A phenylalanine on one of the target's helices marks this binding site, with small hydrophobic side chains and a pair of arginines nearby. The target is a bacterial protein of the iron-containing redox enzyme family, and the binder is a 116-residue nanobody.

Target sequence: MTVMHATPVSIRREEIEKMASSVFRHEALRNDFYERWTTRSLPAEEVRVFAVEYLTRTIRTSEMVALSVVNTADRAARTECVKNLFSEYGGGDPEKVHLTLLENFLADLLGRVSGYSVTIDELYHESPLPSTLAFSSGQRALFTSADQRVVQGALLAQEWLAYSMMVRLYEGFRNYKSYYSSEEEFHEHCEYFYVHIGEAEKEHRIQAVESAAHVCTDPTDLARVQVGFDGFLDLTVEYWRGVEARMRAAGGLEFRAHANAVPAARAR

Starting nanobody: QLQLVESGGGLVQAGGSLRLSCTASGSAFIMGWFRQGPGKEREFVAVIIVAVDETYYVDSVKGRFTISRDNAKNTLYLQMNSLKSEDTAVYYCAAVASVDSNYPYWGKGTRVTVSS

A model of the two together, with the target as the first chain:
């Protein structure tokens, strides 16, 4: 019997990357919300549910990355988390641009579909679904775990979902082209998506794999990373189930006739 | 809300040293330095994570640059030694006020020019 080698870093990276790639077939990306969102444009009451719940979820993303920095004690893994955090913020304040673009996107879309002007403050004042609040508290529990391997698993899931989520959301947004006066105008309102589909998001996925690999040296470590990874995906599934269920219920409630309170000015 | 004011930039010969300062109007969770060279995107240089008192550097400046802070003055420093022409950039102070902040605060920047 000639040789048993220690697990090289390259093999640990391969195992983590294999885990991460499972998101592409996972219910977190393949569910009734995405089917609904991508199939056709939706009425204002459904778009409003999406806008409120997506805004509430999305403004917590940078906080989760910041928590990964604090709650990852391994210096090499923490270095990757720091890179990820400042990639979220870097390059001339990209996180501020991200939030502004998101807010502008949601208010513009909802205003066009509703036929009246919508302010972002209206969205911030709506109460999120219990399932969205459960997602928020659940992801925070993962990102504040005393086990840094669980933290890294959650970060891995978050970063590998993000690109595909943005692609799926953009796919559905294309169903709203008729609300815009030209192809050029429509593309001006796609900036939120274009910023996030670029090279930066690919870099975040690489950084998350590197970070997790630094805390994963054996099958026991890999199993703990899997706990965080699966935990985040499970929370994501329940989040989208709640959003889609409320959207479906709101669509069935359109006969209550409350959407005409204030006519919107023509959008620009 | 959190205001950041940089100072200490200037013209320096290659191999020289320069110390940048950034005074913050309040405390922060993370503070750091970024730079934007001619025709380049803004890039990470160095950061200090206040909560755990740890520092991180981009590889190209390790061993040459030192980030530090003075808590009593809410002031962040960047000591830049053995400067090279590729260090020529506008240097920006950045801060994240708390873990639940949605975006960093940025200073206006201070220009560093390293002549050969």
């Amino acid at each position: 019997m000639t040789v048993m080698h220690a697990t090289p870093v390259s093999i640990r990276r391969e195992e983590i990357e294999k885990m991460a790639s499972s998101v592409f077939r996972h219910e977190a990306l393949r569910n009734d919300f995405y089917e609904r969102w991508t199939t056709r444009s939706l009425p204002a009451e459904e778009v409003r549910v999406f806008a409120v719940e997506y805004l509430t979820r999305t403004i917590r993303t940078s906080e989760m990355v910041a928590l990964s920095v604090v709650n990852t004690a391994d210096r090499a893994a923490r270095t990757e988390c720091v890179k990820n955090l400042f990639s979220e913020y870097g390059g001339g304040d990209p996180e501020k641009v991200h939030l502004t673009l998101l807010e502008n996107f949601l208010a513009d879309l909802l205003g066009r579909v509703s036929g009246y002007s919508v302010t972002i403050d209206e969205l911030y004042h709506e109460s999120p679904l219990p399932s969205t609040l459960a997602f928020s508290s659940g992801q925070r529990a993962l990102f504040t775990s005393a086990d840094q391997r669980v933290v890294q698993g959650a970060l891995l899931a978050q970063e590998w979902l993000a690109y595909s989520m943005m692609v799926r959301l953009y796919e559905g947004f294309r169903n709203y082209k008729s609300y815009y006066s030209s192809e050029e105008e429509f593309h001006e309102h796609c900036e939120y998506f274009y910023v996030h589909i670029g090279e930066a998001e690919k870099e975040h996925r690489i950084q998350a794999v590197e970070s997790a690999a630094h805390v994963c040296t054996d099958p026991t470590d890999l199993a703990r990373v899997q706990v965080g990874f699966d935990g985040f995906l499970d929370l994501t599934v329940e989040y989208w189930r709640g959003v889609e269920a409320r959207m479906r219920a709101a669509g069935g409630l359109e006969f209550r006739a409350h959407a005409n309170a204030v006519p919107a000015a023509r959008a620009r | 809300q959190l205001q950041l004011v940089e100072s200490g930039g200037g013209l320096v010969q290659a191999g020289g040293s320069l110390r940048l300062s950034c005074t913050a109007s309040g405390s922060a969770f993370i503070m750091g330095w970024f730079r934007q060279g001619p025709g380049k995107e803004r890039e990470f240089v160095a950061v200090i994570i206040v909560a755990v008192d740890e520092t991180y550097y981009v590889d190209s400046v390790k061993g040459r640059f030192t980030i530090s802070r003075d808590n009593a003055k809410n002031t962040l420093y960047l000591q830049m030694n053995s400067l090279k022409s590729e260090d020529t950039a506008v240097y920006y102070c950045a801060a994240v006020a708390s873990v639940d902040s949605n975006y960093p605060y940025w200073g206006k920047g201070t220009r560093v020019t390293v002549s050969s």

Every structure and outcome here is computed, not measured, and comes from evaluating a predicted interface. Numbering is sequential along each chain, with no antibody scheme. Each round makes replacements in the incumbent, the best nanobody so far.

What does E54→R do? The binder's glutamate forms salt bridges with target R75 and R78. The replacement is predicted to impair binding and is dropped. No reliable pose emerges, probably because a positive charge now faces two others.

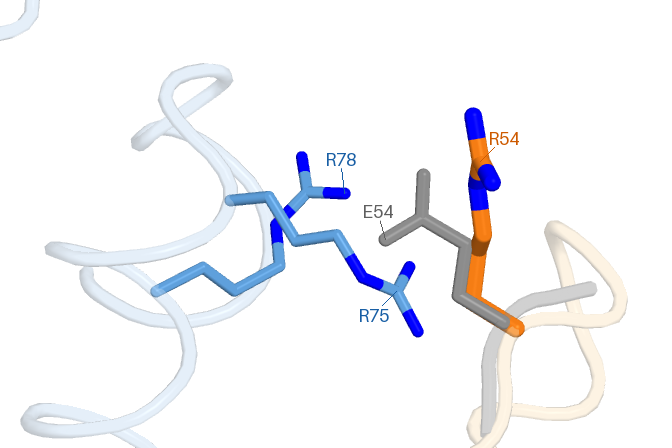
E54→R laid onto the earlier pose, with the old side chain gray, the new one orange and target R75 and R78 blue. Throughout, dashed lines are the polar contacts of just the one model drawn; the text counts only contacts that most of the models share.

How do V52→L and Y56→I fare together? V52 grazes target R78, while Y56 rests against target R78, T79 and V82. This variant is a far better predicted binder and becomes the incumbent. L52 only brushes target V70 and R78, and I56 keeps R78 and T79. Binder F44 and V47 gain target V82 and binder V96 gains target F86, though binder Y103 loses target L99. The nanobody may sit more snugly on the helix, but neither replacement can claim the credit alone.

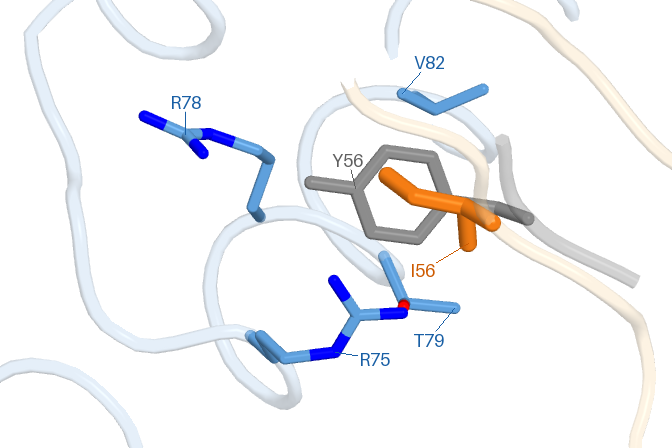
Y56→I with target R75, R78, T79 and V82.

What about I49→F with P104→D? I49 lies against target V69 and R78, and P104 against target F86 and Y89. The pair is predicted to impair binding severely, so the incumbent stays. The variant cannot be placed with confidence. Crowding at 49 or a charge beside aromatic rings at 104 could be responsible.

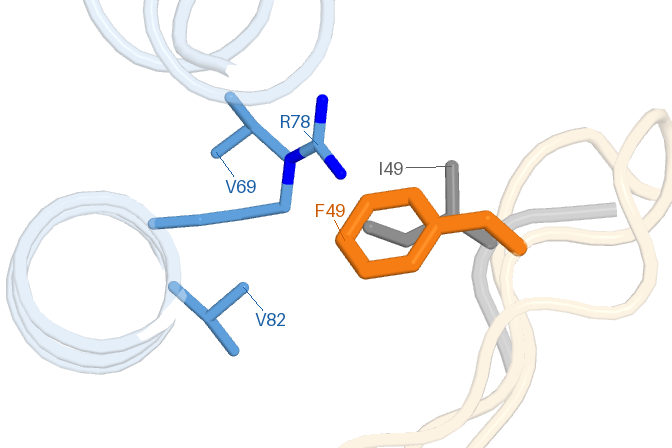
I49→F laid onto the earlier pose, with target V69, R78 and V82.

What follows from N102→G? The binder's asparagine contacts target L99. Removing its side chain is predicted to improve binding, and the replacement is kept. G102 lightly touches target S62, E63, A66 and L85. Binder Y103 gains target S62 and L99, and binder V96 gains target L85, while binder F29, R42 and F44 give up contacts. Glycine's flexibility may let its neighbours settle.

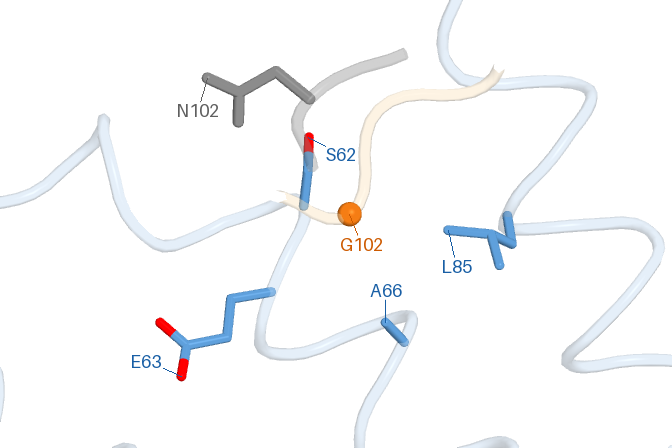
N102→G with target S62, E63, A66 and L85, the old binder laid onto the new pose.

How does the site respond to V96→K and V99→W? V96 sits on target L85 and F86, and V99 on target A66 and L67. The result is a much poorer predicted binder and is set aside. It has no dependable pose. Burying a charge and fitting a large ring into a valine's space are both plausible costs, which this round cannot separate.

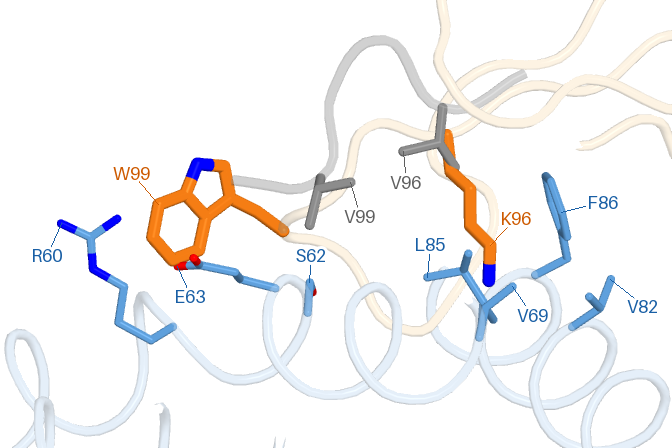
V96→K and V99→W laid onto the earlier pose, with target residues including E63, V69, L85 and F86.

And L52→V with G102→K? L52 skims target V70 and R78, as G102 does target S62, E63, A66 and L85. Predicted binding is about the same, and the incumbent remains. V52 keeps the same faint contacts, and K102 reaches target I59 and L99. Binder R42 gains a hydrogen bond to the backbone of target G92, but binder V96 and Y103 lose their recent gains. These shifts may cancel.

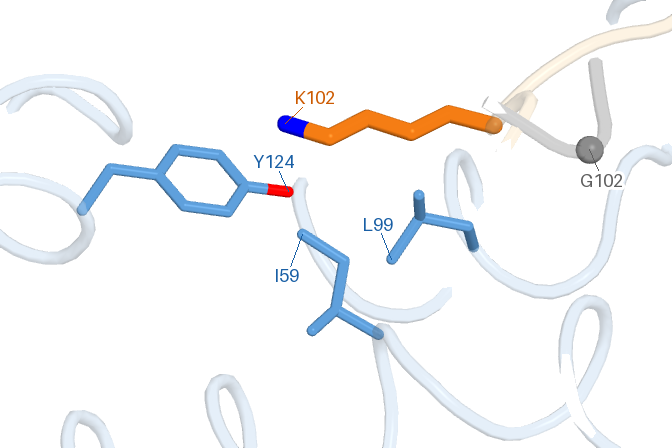
G102→K with target I59, L99 and Y124, the old binder laid onto the new pose.

What comes of A94→Y and G102→S? A94 touches target F86, and G102 has its light contacts with target S62, E63, A66 and L85. Together they are predicted to impair binding greatly, and neither is kept. No trustworthy pose is found. Since 102 accepts lysine in the previous round, a tyrosine crowding target F86 is the likelier cause, though it is not tested alone.

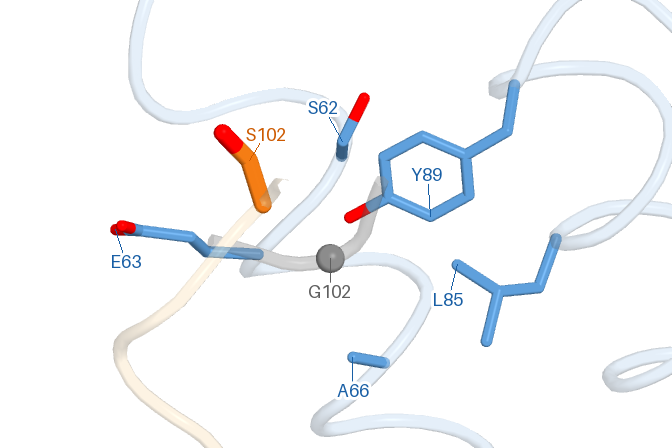
G102→S with target S62, E63, A66, L85 and Y89.

Where do V47→I and P104→G lead? V47 meets target V82, and P104 meets target F86. This is a far poorer predicted binder, so the incumbent holds. With the pose uncertain, there are no contacts to explain it. The extra methyl group may not fit, or glycine may loosen a loop that proline restrains.

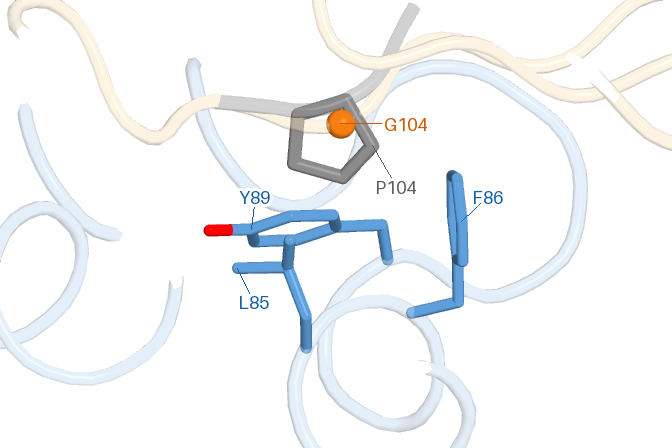
P104→G with target L85, F86 and Y89.

What happens with F29→L and I56→Y? F29 leans on target V70, and I56 on target R78 and T79. Predicted binding is essentially unchanged, and the pair is not carried forward. L29 scarcely reaches V70. Y56 lies along target R75 and R78 and hydrogen-bonds to the latter, while binder E54 loses its salt bridge to R75. A gain may offset a loss, or both replacements may matter little.

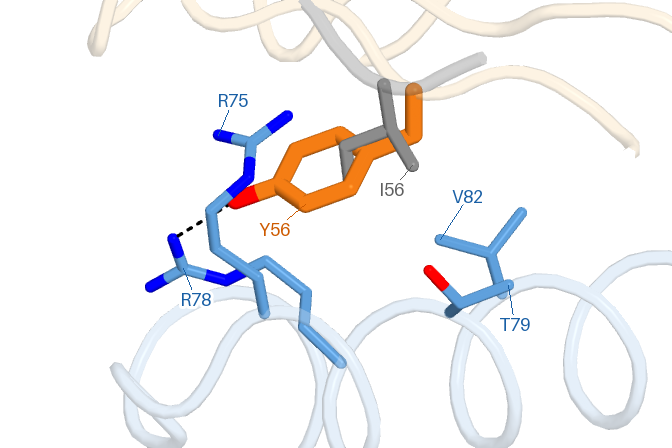
I56→Y with target R75, R78, T79 and V82.

How does P104→F compare? The binder's proline rests on target F86. Phenylalanine makes a poorer predicted binder and is discarded. It contacts target L85, F86 and Y89, but binder I30 and A94 lose F86 and binder V96 loses L85, despite gains elsewhere. The larger ring may displace its neighbours, or the loop may need proline's shape.

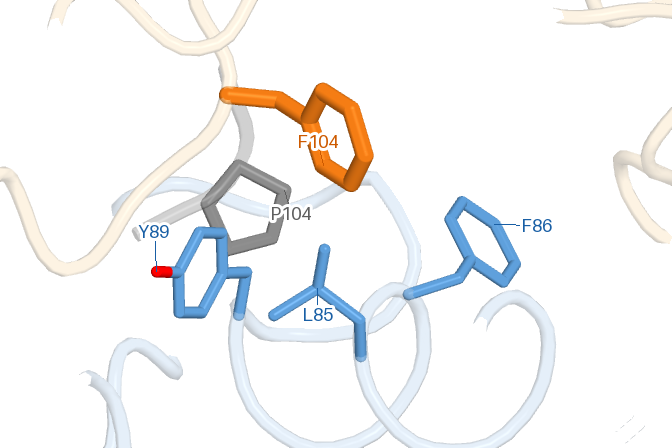
P104→F with target L85, F86 and Y89.

What does P104→D do by itself? Again the starting point is proline against target F86. Aspartate is predicted to impair binding sharply, and proline stays. The variant has no convincing pose, perhaps because a carboxylate is costly to bury against an aromatic ring and the loop loses its constraint. This replacement could account for the third round, leaving I49→F unjudged.

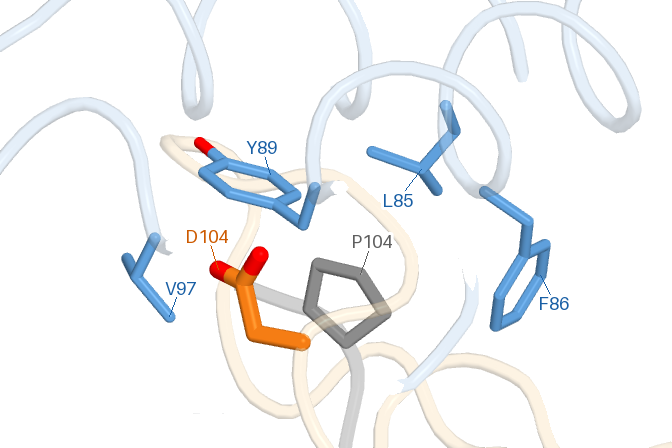
P104→D laid onto the earlier pose, with target L85, F86, Y89 and V97.

What if I56→Y comes with D100→K? I56 contacts target R78 and T79, while D100 only grazes target R60 and E63. The combination is a better predicted binder and takes over as incumbent. K100 forms a salt bridge with E63, although it lies near the positive R60. Y56 again meets target R75 and hydrogen-bonds to R78, and binder E54 again loses R75. Binder Y103 gains target H98. The new salt bridge is a plausible source of the gain, but neither replacement is isolated.

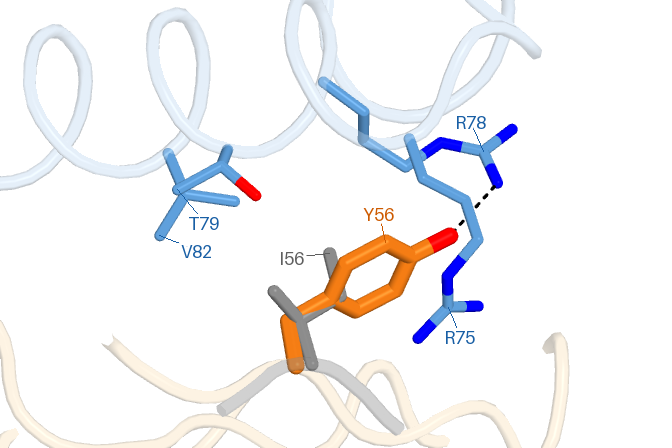
I56→Y beside target R75, R78, T79 and V82.

What is the effect of E54→R with K100→D? E54 pairs with target R78, and K100 pairs with target E63 near R60. Reversing both charges gives a much poorer predicted binder, which is dropped. Its pose is unresolved. Each new side chain would face a like charge, so repulsion is a likely cause, consistent with the first round.

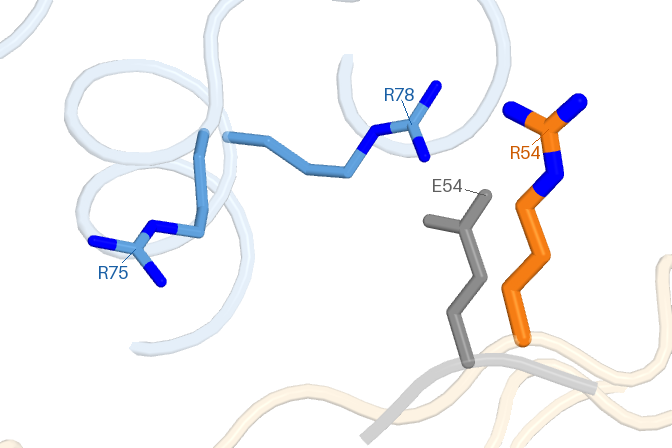
E54→R with target R75 and R78.

And what of Y56→K? The binder's tyrosine lies against target R75 and R78, with a hydrogen bond to R78. Lysine is predicted to impair binding heavily, so tyrosine is retained. K56 still touches R75 but brings a like charge close to it, and binder T55 loses its backbone hydrogen bond to that arginine. This positive patch probably suits an uncharged residue at 56 much better.

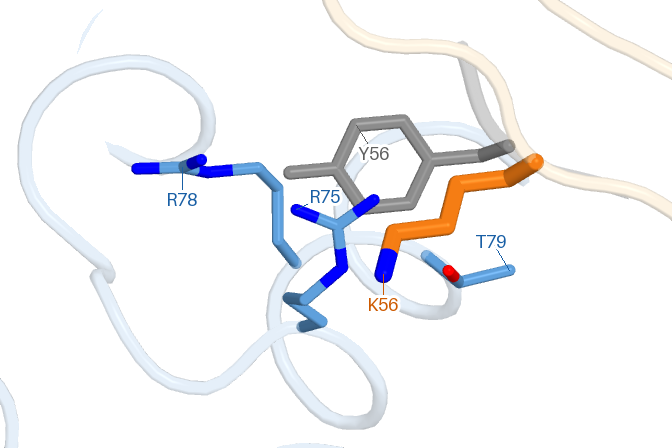
Y56→K with target R75, R78 and T79.

The best design overall comes from the twelfth round. It differs from the start by V52→L, D100→K and N102→G, and is a far better predicted binder.

Final nanobody: QLQLVESGGGLVQAGGSLRLSCTASGSAFIMGWFRQGPGKEREFVAVIIVALDETYYVDSVKGRFTISRDNAKNTLYLQMNSLKSEDTAVYYCAAVASVKSGYPYWGKGTRVTVSS

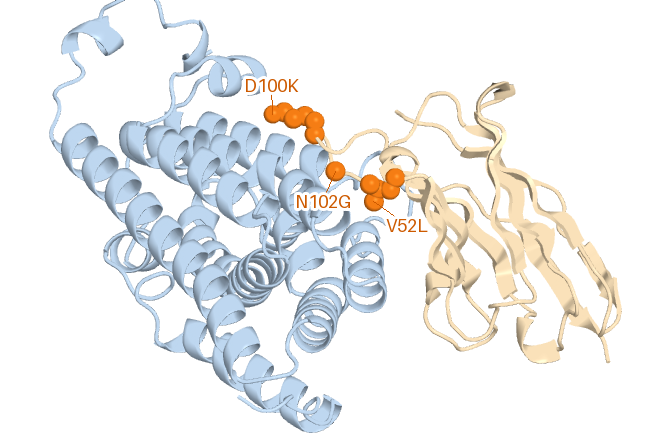
The whole final complex, target pale blue and binder pale orange, with side chains that differ from the start as orange spheres.

What does this target want from a binder? The predictions favor a close hydrophobic fit around target V82, L85 and F86, supplied by binder I30, F34, F44, V47, A94, V96, P104 and W106. Proline at 104 outranks both phenylalanine and aspartate. Facing target R75 and R78, they favor glutamate at binder 54 and an uncharged tyrosine or isoleucine at 56. Near target E63, the best design has lysine at 100 and glycine at 102, with binder V99 and Y103 covering the adjoining surface.

The predictions disfavor positive charge at binder 54 or 56 and negative charge at 104. On the weaker evidence of paired replacements, they also argue against charge at 96 and added bulk at 94 or 99.